Substitutions in a nanobody designed against a bacterial prophage protein

Target, a bacterial prophage protein: MRDFTLRFSDKADFRAFLRKLNWEEDEELQNAILVDEIGFTFSESGVSADGEPEYTRDEGYFVNIRLLDDGFDESVFREWVVTPERPLREWF

Starting nanobody, numbered sequentially along the chain: QVQLQESGGGLVQAGGSLRLSCAASERSSGIIVMGWYRQAPGKEREFVATINFIGSTKYADSVKGRFTISRDNAKNTVYLQMNSLKPEDTAVYYCAADDIRLPEPMTYWGQGTQVTVSS

This is the structural model for those sequences.
Amino acid sequence: MRDFTLRFSDKADFRAFLRKLNWEEDEELQNAILVDEIGFTFSESGVSADGEPEYTRDEGYFVNIRLLDDGFDESVFREWVVTPERPLREWF
Amino acid sequence: QVQLQESGGGLVQAGGSLRLSCAASERSSGIIVMGWYRQAPGKEREFVATINFIGSTKYADSVKGRFTISRDNAKNTVYLQMNSLKPEDTAVYYCAADDIRLPEPMTYWGQGTQVTVSS
Repeated sequence: MRDFTLRFSDKADFRAFLRKLNWEEDEELQNAILVDEIGFTFSESGVSADGEPEYTRDEGYFVNIRLLDDGFDESVFREWVVTPERPLREWF
Repeated sequence: QVQLQESGGGLVQAGGSLRLSCAASERSSGIIVMGWYRQAPGKEREFVATINFIGSTKYADSVKGRFTISRDNAKNTVYLQMNSLKPEDTAVYYCAADDIRLPEPMTYWGQGTQVTVSS
């Protein structure tokens, strides 16, 4: 099994990626790749006058994938693959 | 640009077998589907078989049970094993590929290899 974090510009970009793969119509593909749609993330950008944290939306729409077969050519995802310093979400 | 090169065509008697190969000129890092189409003289090009990057296959009804598509990831090569060949299988066979980065399906095409099945 191999795990990757993908970054898209937004949800629409991610949905276009799924359409190009024919994801919704391909049960074998759905069974071969696990998808964890994280979405947008937020970082603390400061503190308000009242002492409350303020947040800014991070750049990117994130999705974790797990390839269940070692024989896949994962390079097809290369354009979207990112390596965050820490996993955005752990599997299981 | 990815270039596709077919090989393995030839003349074979009905009932015989033939194996076509399609090699990509560089690593197929964006190629999500590869497959075979064929065109007989005076006819439109028709779908034969495809295999995607996870190994999922599709076949035209006319070839199911007789043809098998397979892929060798290490060599960027796709094969079409053709068994129980019939004169109706006579055609130029084209390799095609679909790139995830491009909006159009099956953007890359080979130049074709002739398969002739004699009765």

Every structure and binding outcome here was predicted, and nothing was measured.

1. The first substitution was p.Ser29Pro, in the binder's CDR1, where the serine grazed target Ser75 and Arg78. It was predicted to be neutral, and the starting design remained the parent. Proline rested on target Ser75 and made a main-chain hydrogen bond with target Val76, apparently for no net gain.

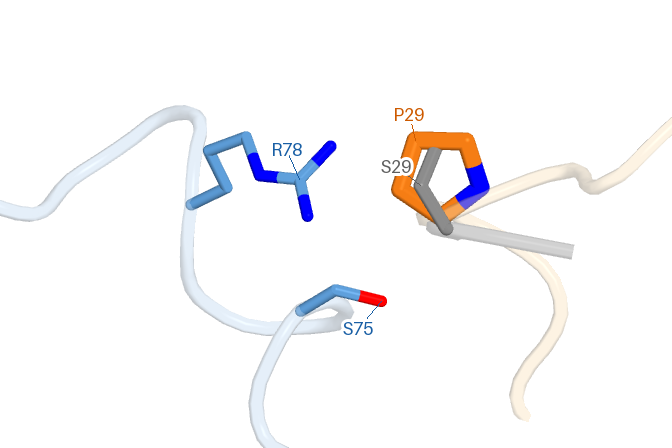
The p.Ser29Pro substitution, with the old side chain gray, the new one orange, and target Ser75 and Arg78 blue. Throughout, dashed lines are the polar contacts of just the one model drawn; the discussion ignores those that don't recur across predictions.

2. In p.Ser29Tyr/p.Asp99Ser, the same serine changed along with CDR3 Asp99, which had a backbone hydrogen bond to target Lys20. The variant was a better predicted binder and became the parent. Tyr29 lay against target Arg78, Ser99 kept the backbone bond, and binder Phe53 gained a main-chain bond with target Asp73. An aromatic ring suits arginine's long, flat-ended side chain, although neither substitution was tested alone.

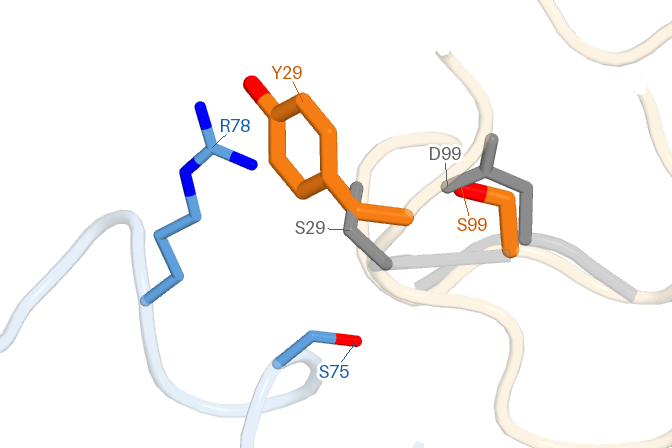
The p.Ser29Tyr/p.Asp99Ser variant near target Ser75 and Arg78.

3. Next came p.Asn52Pro/p.Phe53Arg/p.Ile54Pro in CDR2. Asn52 brushed target Asp26, Phe53 sat among target Leu21, Leu29, Ile33, Val76 and Phe77, and Ile54 leaned on target Glu28, Leu29 and Phe72. The result was expected to be a much weaker binder. It could not be placed reliably, but a charge in a hydrophobic pocket and prolines constraining the loop were both plausible causes.

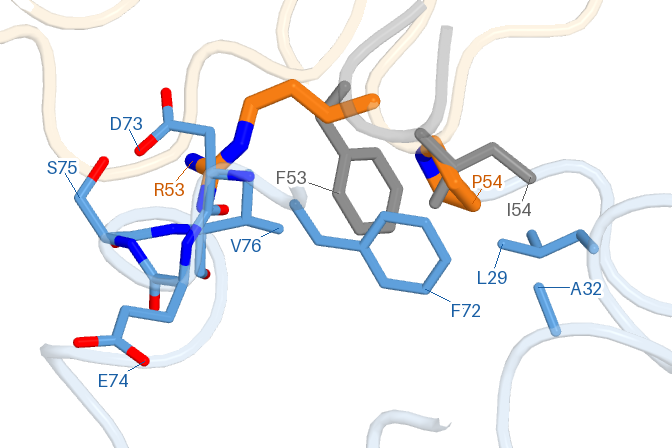
The p.Phe53Arg/p.Ile54Pro substitutions, overlaid on the parent's pose near target Leu29, Phe72 and Val76.

4. The step p.Phe53Met/p.Asp98Glu/p.Ile100Leu altered that pocket phenylalanine and two CDR3 residues. Asp98 formed a salt bridge with target Lys20, and Ile100 nestled against target Phe17, Lys20, Leu21, Val76 and Trp80. By the score, the variant was far inferior. No trustworthy binding mode emerged despite preserved charge and hydrophobicity, suggesting that shape mattered at one or more of these sites.

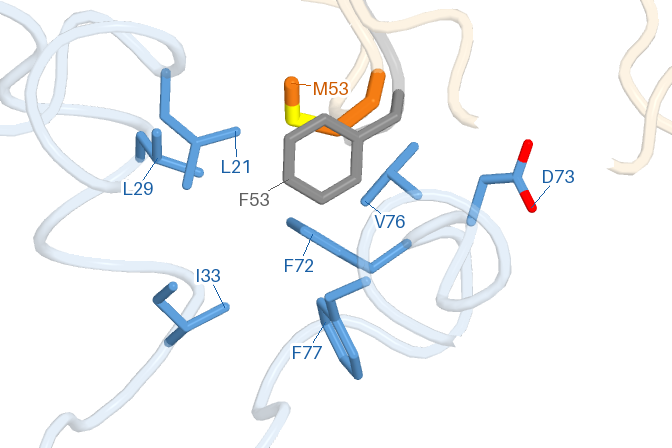
Binder p.Phe53Met with target Leu21, Leu29, Ile33, Val76 and Phe77.

5. On its own, p.Asp98Ser replaced the carboxylate paired with target Lys20. This was predicted to be harmful. Serine, neutral and shorter, hardly reached the lysine, so the missing charge pair was the likely cost.

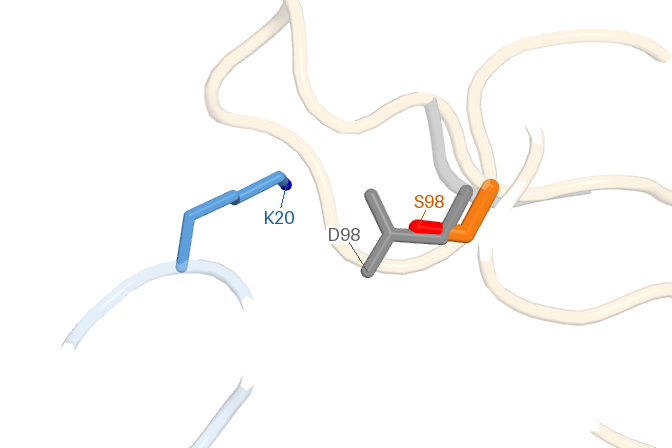
Binder p.Asp98Ser beside target Lys20.

6. With p.Tyr29Ser/p.Ile100Leu, the ring on target Arg78 reverted to serine, and the isoleucine in the hydrophobic patch around target Leu21 became its isomer. The pair was predicted to destabilize the complex greatly. Ser29 only skimmed target Ser75 and Arg78, while Leu100 kept most of the patch but lost target Val76. Either loss of packing could have contributed.

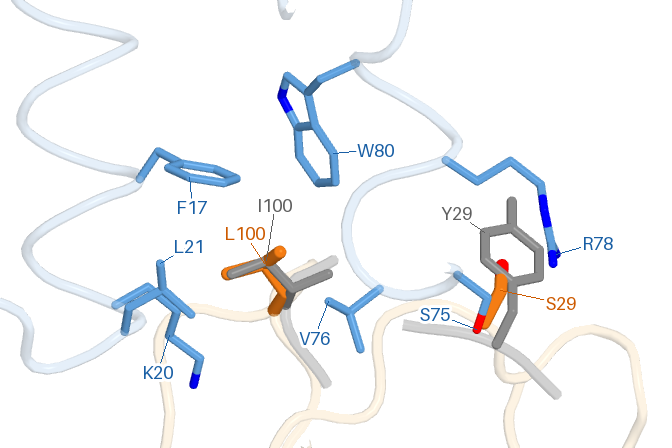
The p.Tyr29Ser/p.Ile100Leu variant with target Phe17, Leu21, Val76, Arg78 and Trp80.

7. In CDR2, p.Gly55Arg put a side chain where there had been no consistent target contact. This design was expected to be a stronger binder and became the parent. Arg55 hydrogen-bonded to the backbone of target Gly71, and the binder's framework Asn73 settled against target Asp73. Arginine probably supplied a donor long enough to reach that target loop.

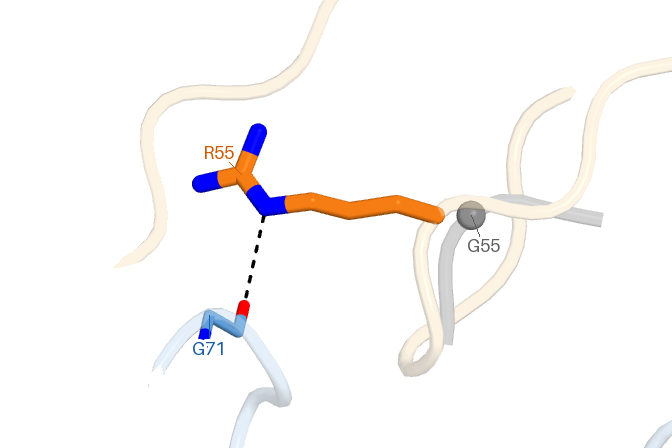
Binder p.Gly55Arg and target Gly71.

8. The combination p.Ile54Val/p.Ser99Asp/p.Ile100Leu changed the isoleucine on target Glu28, Leu29 and Phe72, a serine now just brushing target Lys20, and the CDR3 isoleucine in its hydrophobic patch. It gave a far poorer predicted binder. Val54 traded target Glu28 for Ala32, Asp99 made a backbone bond to target Lys20, and Leu100 again missed target Val76. Hydrogen bonds to target Gly71 and Asp73 also vanished, so the damage may have been spread across the interface.

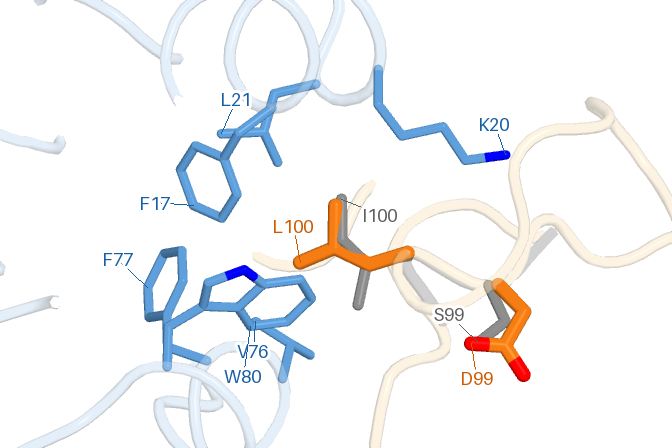
The p.Ser99Asp/p.Ile100Leu substitutions near target Phe17, Lys20, Val76 and Trp80.

9. In p.Gly30Ser/p.Leu102Gln/p.Pro103Glu, the CDR1 glycine had a backbone hydrogen bond to target Ser75, while both CDR3 residues lightly touched target Lys20. Together the substitutions were predicted to be very harmful. Ser30 lacked that bond, Gln102 stayed peripheral, Glu103 found no lasting partner, and binder Asp98 lost its salt bridge. The lost polar contacts offered a likely explanation without singling out a substitution.

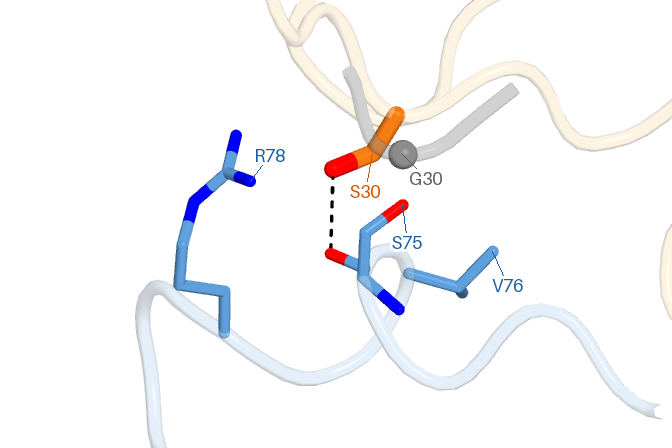
Binder p.Gly30Ser with target Ser75, Val76 and Arg78.

10. The step p.Val33Ser/p.Leu102Ser/p.Met106Tyr involved a CDR1 valine with no regular target contact and two CDR3 residues that grazed target Lys20. The variant was superior by the score and became the parent. Ser33 and Tyr106 made no persistent contacts, but binder Ser102 and Ile100 gained backbone hydrogen bonds to target Lys20. These may have outweighed the accompanying loss of the Asp98 salt bridge, though no single substitution could be credited.

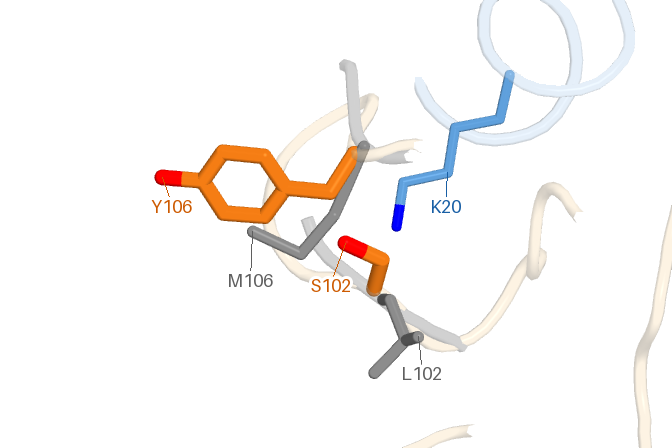
The p.Leu102Ser/p.Met106Tyr substitutions with target Lys20.

11. Two aromatic residues changed in p.Tyr29Arg/p.Phe53Arg. Tyr29 by now lay across target Ser75, Arg78 and Glu79, hydrogen-bonding to the last, and Phe53 still filled its pocket. The outcome was a much poorer predicted binder. As in step 3, no dependable pose was found, consistent with the pocket rejecting arginine, although the tyrosine was gone too.

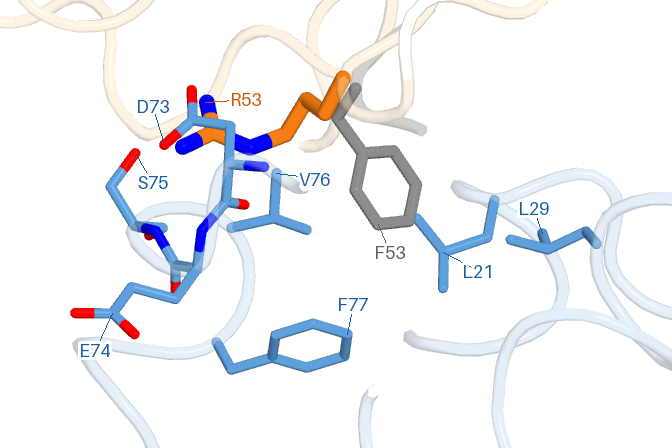
Binder p.Phe53Arg, overlaid on the parent's pose near target Leu21, Leu29, Val76 and Phe77.

12. Then p.Tyr29Leu/p.Ile32Val/p.Ser102Tyr replaced the same tyrosine, a CDR1 isoleucine resting on target Leu21, and the serine bonded to target Lys20. This was predicted to destabilize the complex. Val32 still met target Leu21, whereas binder Leu29 and Tyr102 both disengaged, making them the likelier causes.

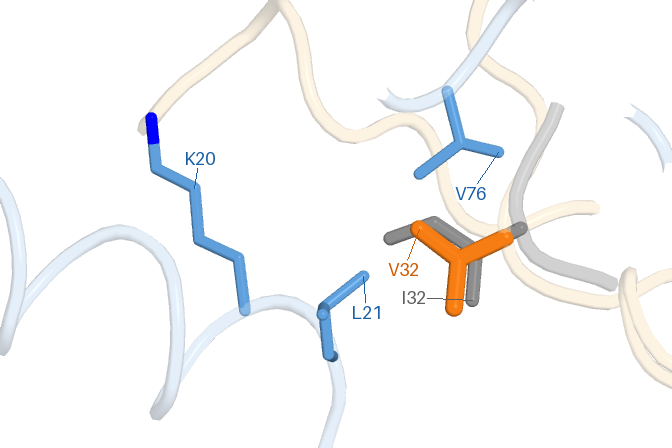
Binder p.Ile32Val near target Lys20, Leu21 and Val76.

13. The single substitution p.Ile32Phe enlarged the side chain on target Leu21. The design was expected to be a far weaker binder. Phe32 reached target Lys20 and Val76 as well, but binder Tyr29 let go of target Glu79, and binder Gly30 lost its bond to target Ser75. The bulkier ring probably displaced the rest of CDR1.

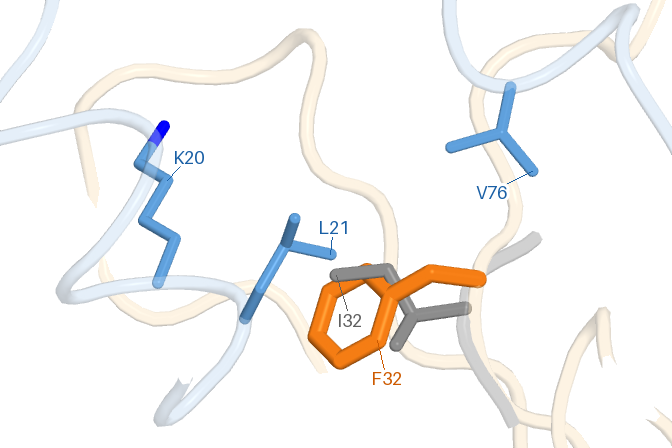
Binder p.Ile32Phe with target Lys20, Leu21 and Val76.

14. With p.Tyr29Ser/p.Ile54Val/p.Ser102Gly, smaller residues replaced the tyrosine on the target's Ser75–Glu79 stretch, the isoleucine on target Glu28, Leu29 and Phe72, and the serine at target Lys20. It was inferior by the score. Val54 exchanged target Glu28 for target Ala32 and Ile33, Ser29 made only glancing contact, and Gly102 came away. New CDR2 hydrogen bonds to target Asp26 apparently did not compensate.

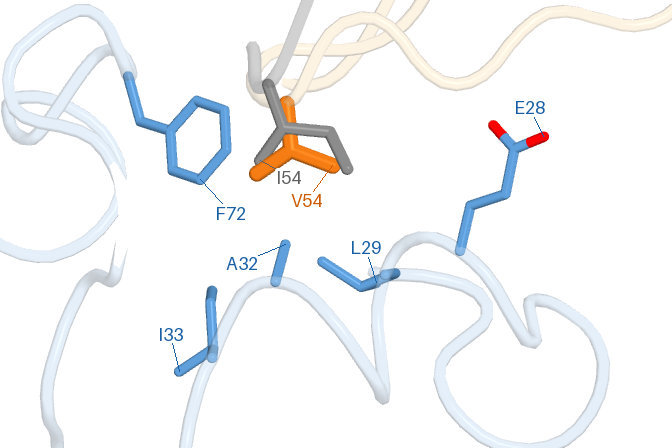
Binder p.Ile54Val among target Glu28, Leu29, Ala32, Ile33 and Phe72.

15. In p.Gly30Tyr, only the glycine whose backbone bonded to target Ser75 changed. The substitution was predicted to be severely harmful. Tyr30 covered target Ser75, Val76 and Arg78, and the binder's Asp98 salt bridge returned, but the backbone bond disappeared and Tyr29 lost target Arg78 and Glu79. The new ring seemed to crowd out its neighbour.

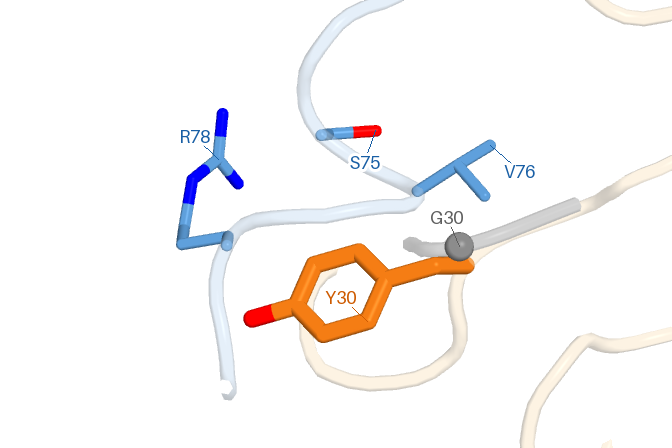
Binder p.Gly30Tyr beside target Ser75, Val76 and Arg78.

16. The pair p.Gly30Trp/p.Ser56Lys altered that glycine and a CDR2 serine hydrogen-bonded to target Glu28. A large destabilization of the complex was predicted. Lys56 formed a salt bridge with that glutamate, but Trp30 scarcely engaged, and hydrogen bonds to target Ser75 and Glu79 were lost, as was Ile100's bond to target Lys20. Given step 15, replacing the glycine was the more probable cause.

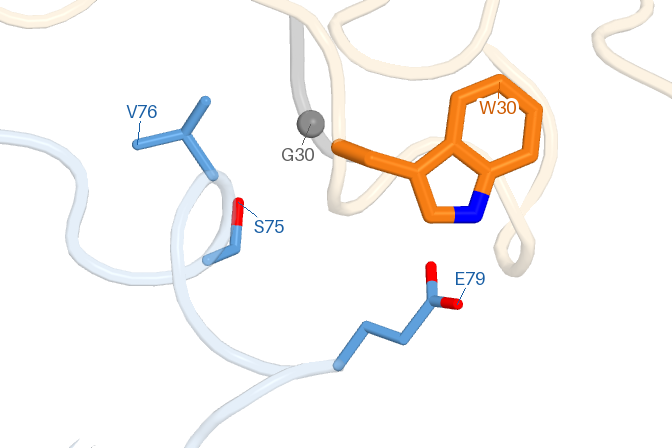
Binder p.Gly30Trp near target Ser75, Val76 and Glu79.

17. The step p.Tyr29Pro/p.Phe53Leu/p.Ser102Gly changed the tyrosine bonded to target Glu79, the pocket phenylalanine and the serine bonded to target Lys20. It was far inferior to the parent by the score. Gly102 kept the backbone bond, but Pro29 held no stable contact and Leu53 met only target Leu29 and Phe72. An underfilled pocket and a loosened CDR1 probably both contributed.

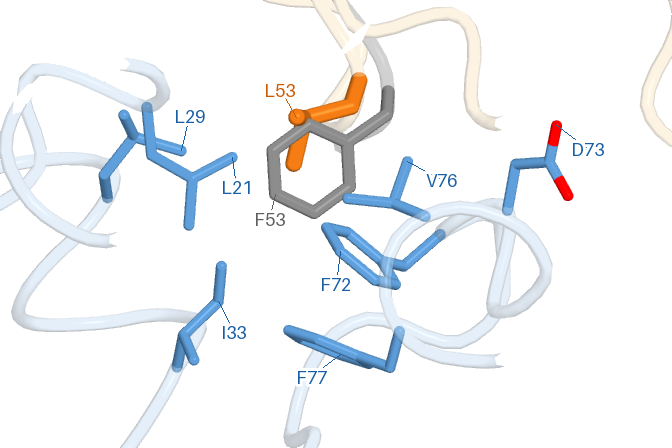
Binder p.Phe53Leu with target Leu21, Leu29, Phe72, Val76 and Phe77.

The best design came from step 10 and carried p.Ser29Tyr/p.Val33Ser/p.Gly55Arg/p.Asp99Ser/p.Leu102Ser/p.Met106Tyr. It was a far better predicted binder than the starting nanobody, with an interface modelled at moderate confidence.

Its sequence: QVQLQESGGGLVQAGGSLRLSCAASERSYGIISMGWYRQAPGKEREFVATINFIRSTKYADSVKGRFTISRDNAKNTVYLQMNSLKPEDTAVYYCAADSIRSPEPYTYWGQGTQVTVSS

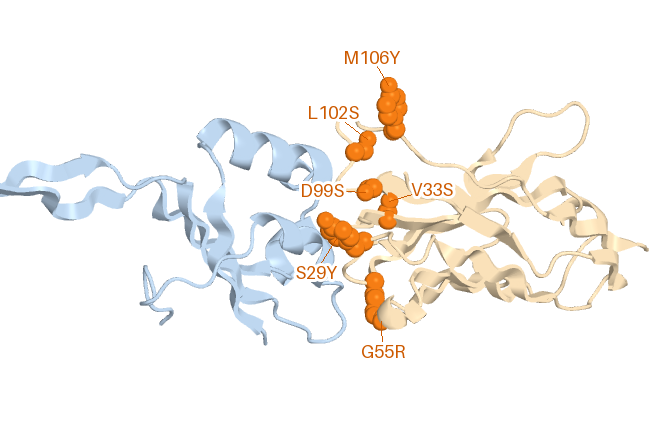
The whole final complex, with the target pale blue, the binder pale orange, and side chains differing from the start as orange spheres.

Against this target, the predictions favored a closely fitted hydrophobic core: binder Phe53 in the pocket lined by target Leu21, Leu29, Ile33, Val76 and Phe77, Ile54 beside it, and Ile100 spanning target Phe17, Val76 and Trp80. In CDR1 they favored tyrosine at 29 against target Arg78 and Glu79, glycine at 30, and a modest aliphatic side chain at 32.

Around that core they favored polar partners: Arg55 for the backbone of target Gly71, and either Asp98 or the CDR3 backbone at 100 and 102 for target Lys20. The final model also paired binder Ser56, Arg71 and Arg101 with target Glu28, Asp73 and Glu79, respectively, though none was tested alone.

The clearest things to avoid were bulky rings at binder positions 30 and 32, where added contacts cost existing ones. Every variant that replaced Phe53 or put leucine at 100 was also a much poorer predicted binder, although those substitutions always came with others.